Q: The target is a CopG family ribbon-helix-helix protein from Streptomyces.

Target sequence: MADTTIKITDDVRDRLRILAEERGTSVRSLVERMATETPTEAERTERTARGLAYIRANLCPDLTEDDVRRAQQWRADIAAGRLGSRR

Starting minibinder: SEELVEKFKELFEKFLKFVDKYVAPPFTEDVKELFEFFYEEALEKRSPKDYVKALALMLNELFQIGPGNGSEELIELIKELEKFVKAAKKYQ

All structures and outcomes here come from computation, and none is an experimental measurement. What does Q64A, in the binder's third helix, do?

A: It ranks better than the start. Glutamine only grazes target R47, T48 and R75, whereas the alanine's backbone hydrogen-bonds to R47. Binder F27 also reaches target T38 and P39, and binder D30 pairs with target R86, though some contacts fade elsewhere. A smaller side chain may let the helix settle more snugly. Q64A is carried forward.

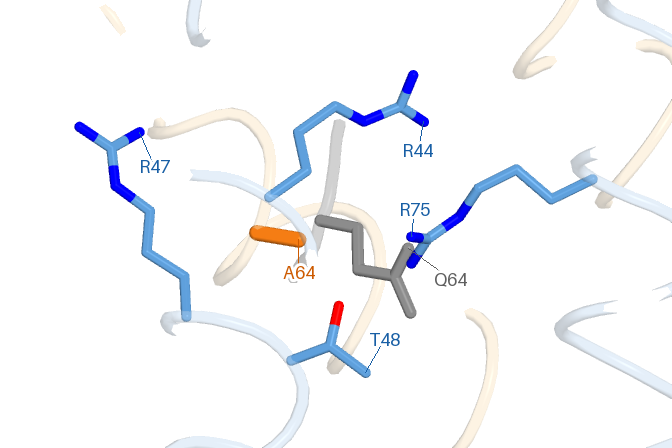
Q64A with target R44, R47, T48 and R75, showing the old side chain in gray, the new one in orange and the target's residues in blue. Here and below, any dashes link polar atoms that lie close in one sampled model; only those that persist from model to model count as bonds in the text.

Q: What about V85L, in the fourth helix?

A: Predicted affinity is about the same. Leucine rests against target L59, which valine hardly reaches, but this extra hydrophobic contact seems to count for little. Valine stays.

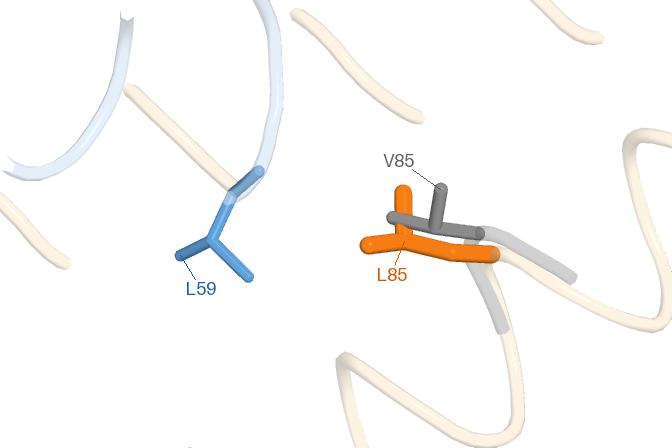
V85L beside target L59.

Q: And L81A, in the same helix?

A: That ranks worse. Both side chains merely brush target L59, so the local contacts don't explain it. Leucine may support the binder's own fold, which could be why the distant F27 loses target T38 and P39.

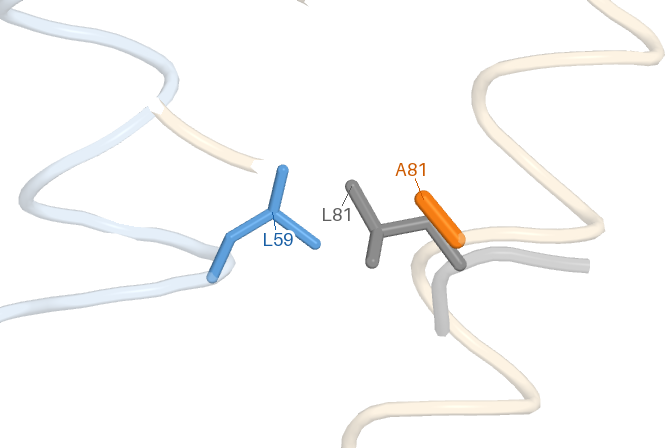
L81A with target L59.

Q: How does K49N fare in the third helix?

A: The ranking hardly moves. Lysine lies against target D62, and the shorter, neutral asparagine nearly loses touch with it. That contact appears dispensable, but the mutation brings no gain and is set aside.

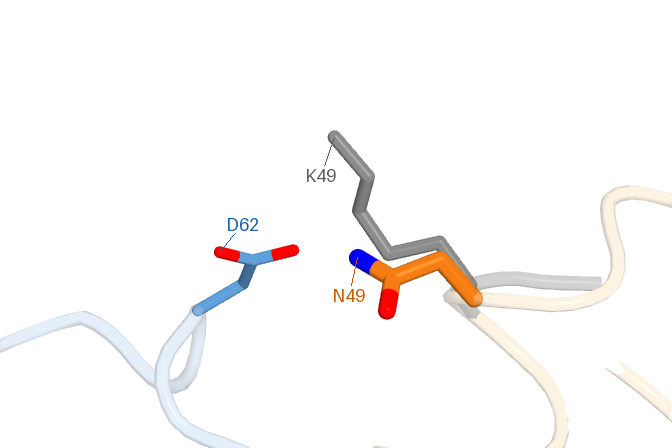
K49N near target D62.

Q: What happens with E61W, further along that helix?

A: Predicted affinity is far lower. Glutamate forms salt bridges with target R44 and R75. Tryptophan gives these up to lean on target W74, R75 and I78, and binder D30 loses its bridge to R86. A bulky, uncharged ring is probably a poor substitute for an acid between arginines.

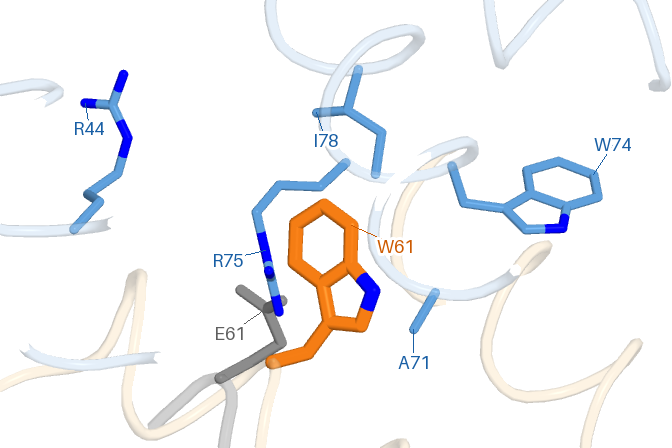
E61W among target R44, A71, W74, R75 and I78.

Q: Where does A64G land?

A: It ranks worse than the best design so far. The backbone hydrogen bond to target R47 disappears, the binder shifts on the target, and its F27 leaves T38 and P39. Glycine's flexibility may loosen the helix, so the position seems to suit a residue that is small yet favors helical structure. Alanine stays.

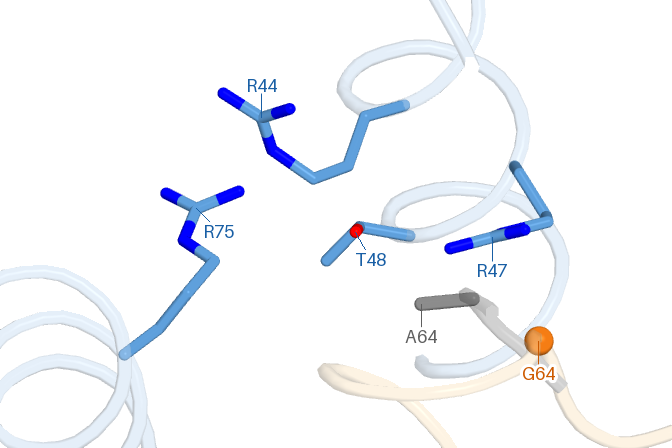
A64G with target R44, R47, T48 and R75.

Q: What does D30Q do in the second helix?

A: It lowers predicted affinity. Aspartate touches target I78 and forms a salt bridge with R86. Glutamine keeps I78 and adds A79, but has no charge to offer the arginine. Binder E33 also loses its hold on target G84 and S85, suggesting that the bridge helps secure the target's tail.

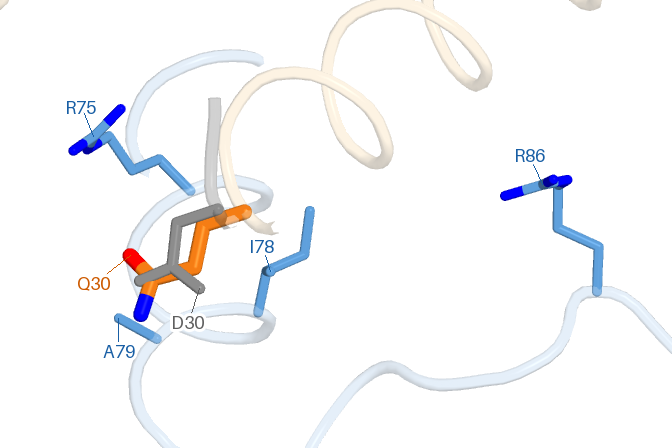
D30Q with target R75, I78, A79 and R86.

Q: And E61P?

A: The design ranks worse. Proline touches target W74 but, like tryptophan, forfeits the salt bridges to R44 and R75. It may also distort the helix, though the loss common to both replacements points to the negative charge.

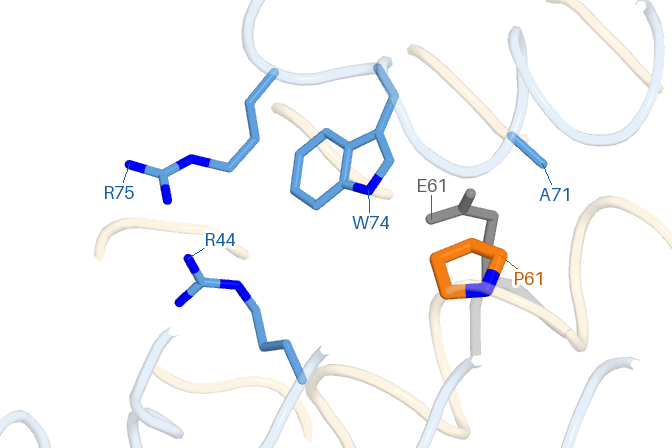
E61P with target R44, A71, W74 and R75.

Q: How about L34N, in the second helix?

A: Predicted affinity is lower. Leucine nestles against target W74, R75 and I78. Asparagine retains only W74 of these and adds a hydrogen bond to R86, while binder A64 loses its bond to R47. The new polar contact apparently cannot replace leucine's fit against a largely hydrophobic patch.

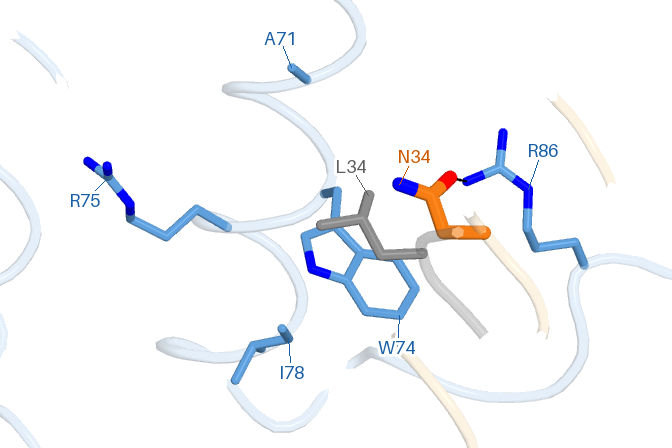
L34N with target A71, W74, R75, I78 and R86.

Q: And L34A at the same position?

A: It ranks far worse. Alanine scarcely reaches target I78 and loses W74 and R75 altogether. As with asparagine, binder N60 and E61 part from target G51 and R44, respectively. Leucine's nonpolar bulk seems to anchor the wider interface, and it stays.

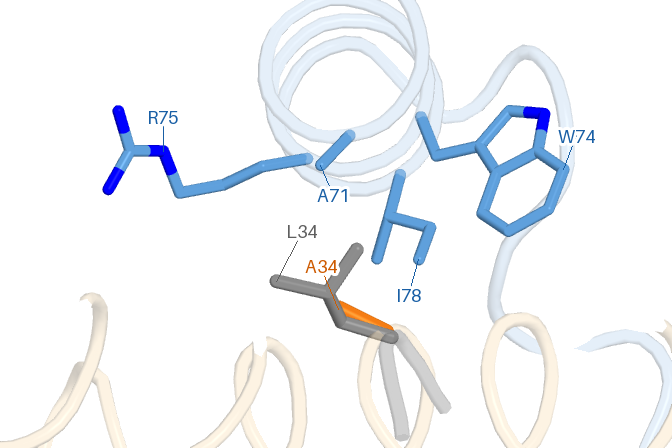
L34A with target A71, W74, R75 and I78.

Q: What comes of F38I, one helical turn along?

A: Predicted affinity is essentially unchanged. Phenylalanine covers target A71 and W74. Isoleucine keeps W74, and binder L34 picks up A71 while letting go of I78. An aromatic ring seems optional here, but with nothing gained, phenylalanine remains.

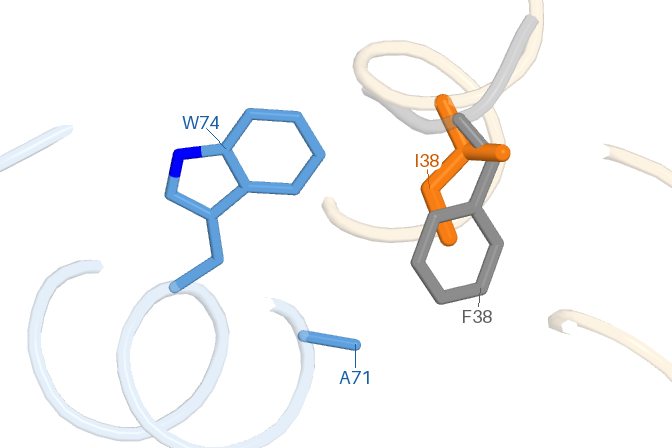
F38I beside target A71 and W74.

Q: What about P26M, in the loop before the second helix?

A: It ranks level with the best design so far. Methionine lies against target T38, which proline only skims, but binder N60, E61 and I65 lose contacts with target G51, R44 and R47, respectively. Gains and losses may cancel, and proline is retained.

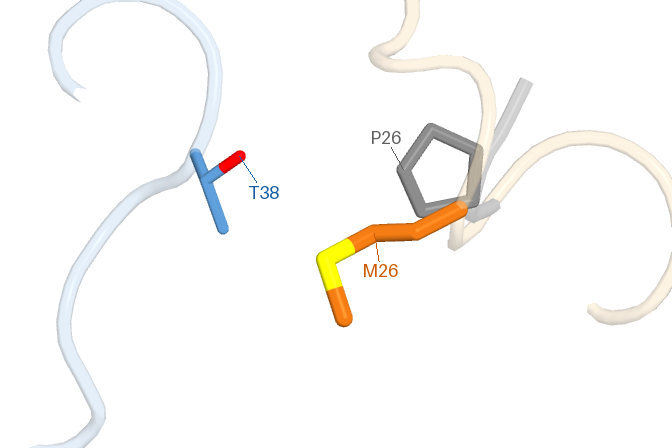
P26M near target T38.

Q: How does F38W do?

A: Its predicted affinity is lower. Tryptophan keeps target A71 but loses W74, and binder E33 gives up its hydrogen bonds to target S85. The larger ring may not fit against W74 as phenylalanine and isoleucine do.

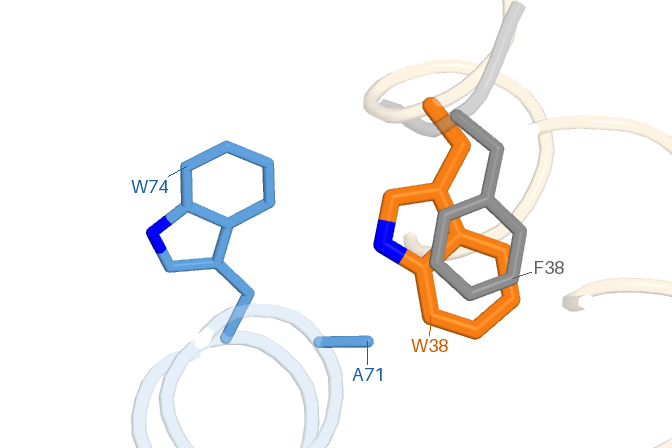
F38W with target A71 and W74.

Q: And F38Y?

A: The ranking is about the same. Tyrosine meets target A71 and W74 just as phenylalanine does, with no new bond from its hydroxyl, and is not adopted. Every tolerated residue here preserves the W74 contact, which suggests that it is the one that matters.

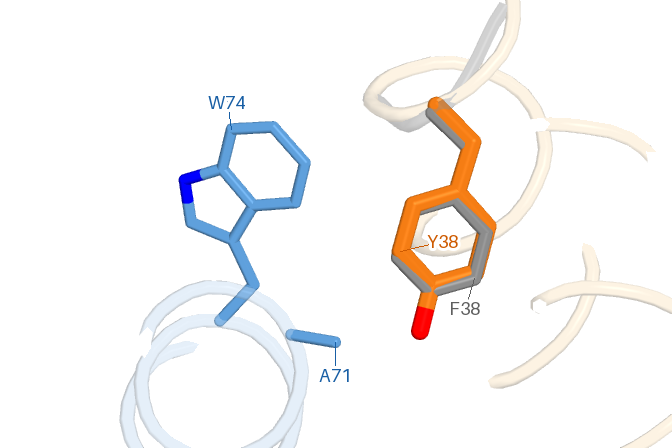
F38Y next to target A71 and W74.

Q: What does the neighboring mutation F37Y do?

A: It leaves predicted affinity much as it was. Tyrosine keeps phenylalanine's contacts with target W74, I78 and L83 and adds a hydrogen bond to the G84 backbone. Such a bond may only replace one with water, so it need not help. Phenylalanine stays.

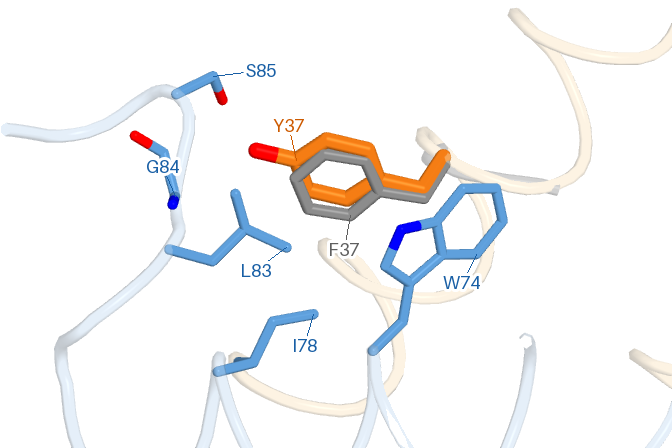
F37Y with target W74, I78, L83, G84 and S85.

Q: How does I65F fare, at the end of the third helix?

A: It ranks better. Isoleucine contributes a backbone hydrogen bond to target R47. Phenylalanine instead lies against R44 and R75, and binder G66 takes over the R47 bond. Binder A24 also reaches target E37, while binder E61 loses its bridge to R44 but keeps R75. Aromatic rings pair well with arginine's flat, charged end, which may outweigh that loss. Q64A+I65F becomes the best design so far.

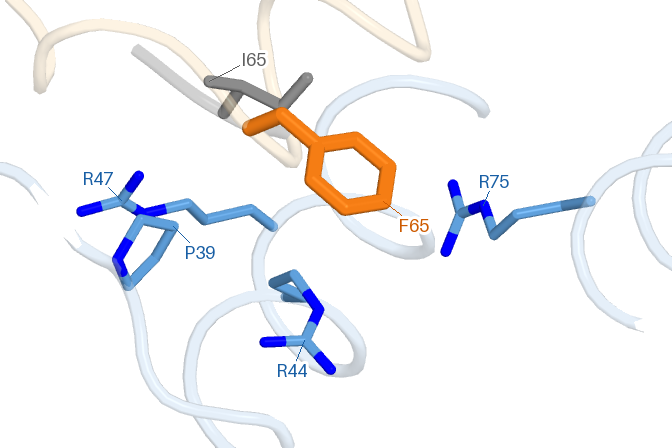
I65F with target P39, R44, R47 and R75.

Q: What does D30A do on that background?

A: Predicted affinity is lower. Alanine touches target I78 and L83 but cannot form the salt bridge to R86, and binder E33 again slips from target G84 and S85. Glutamine showed the same pattern, so aspartate's charge is the likely reason to keep it.

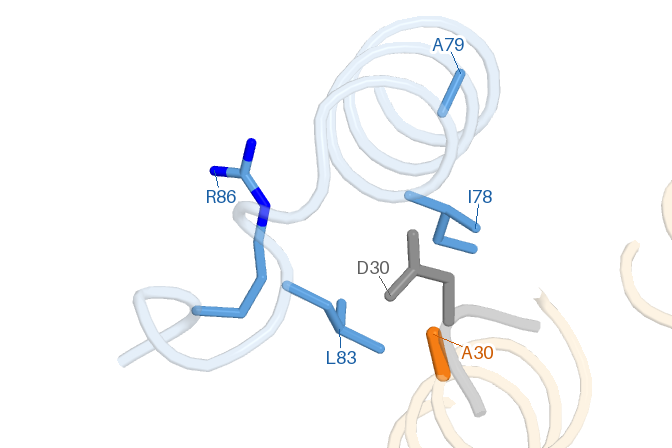
D30A with target I78, A79, L83 and R86.

Q: And E41Q, in the second helix?

A: It ranks about the same. Glutamine stays against target W74 but drops glutamate's salt bridge to R70. Binder K45 also no longer sits close to R70, and relief of that repulsion between positive charges may offset the loss. The mutation is not kept.

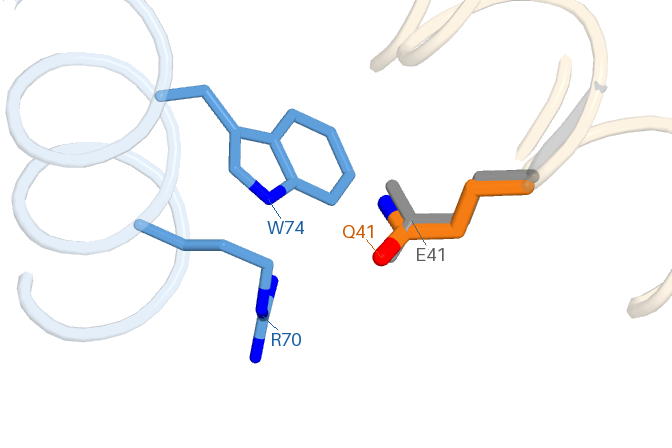
E41Q with target R70 and W74.

Q: Which design comes out best overall?

A: Q64A+I65F, which ranks far better than the start and has a confidently predicted interface.

Its sequence: SEELVEKFKELFEKFLKFVDKYVAPPFTEDVKELFEFFYEEALEKRSPKDYVKALALMLNELFAFGPGNGSEELIELIKELEKFVKAAKKYQ

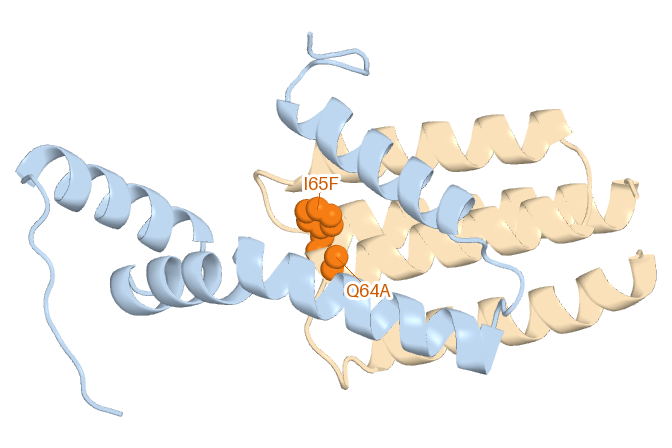
The whole final complex, with the target in pale blue, the binder in pale orange and the side chains that differ from the start as orange spheres.

Q: What does this target want from a binder?

A: The predictions favor hydrophobic side chains over target W74 and I78: leucine at binder position 34, phenylalanine or tyrosine at 37, and phenylalanine, tyrosine or isoleucine at 38. They favor acids at 30 and 61, facing target R86 and R75, alanine at 64 near R47, and phenylalanine at 65 against R44 and R75. Binder N60 and F63 also cover the target around G51 and I55, although no step tests them.

The predictions disfavor a small or polar residue at 34, loss of the charge at 30 or 61, tryptophan at 38, glycine at 64 and trimming the leucine at 81 to alanine. The charges at 41 and 49 each appear optional, and extra contacts from 26 or 85 bring no gain in predicted affinity.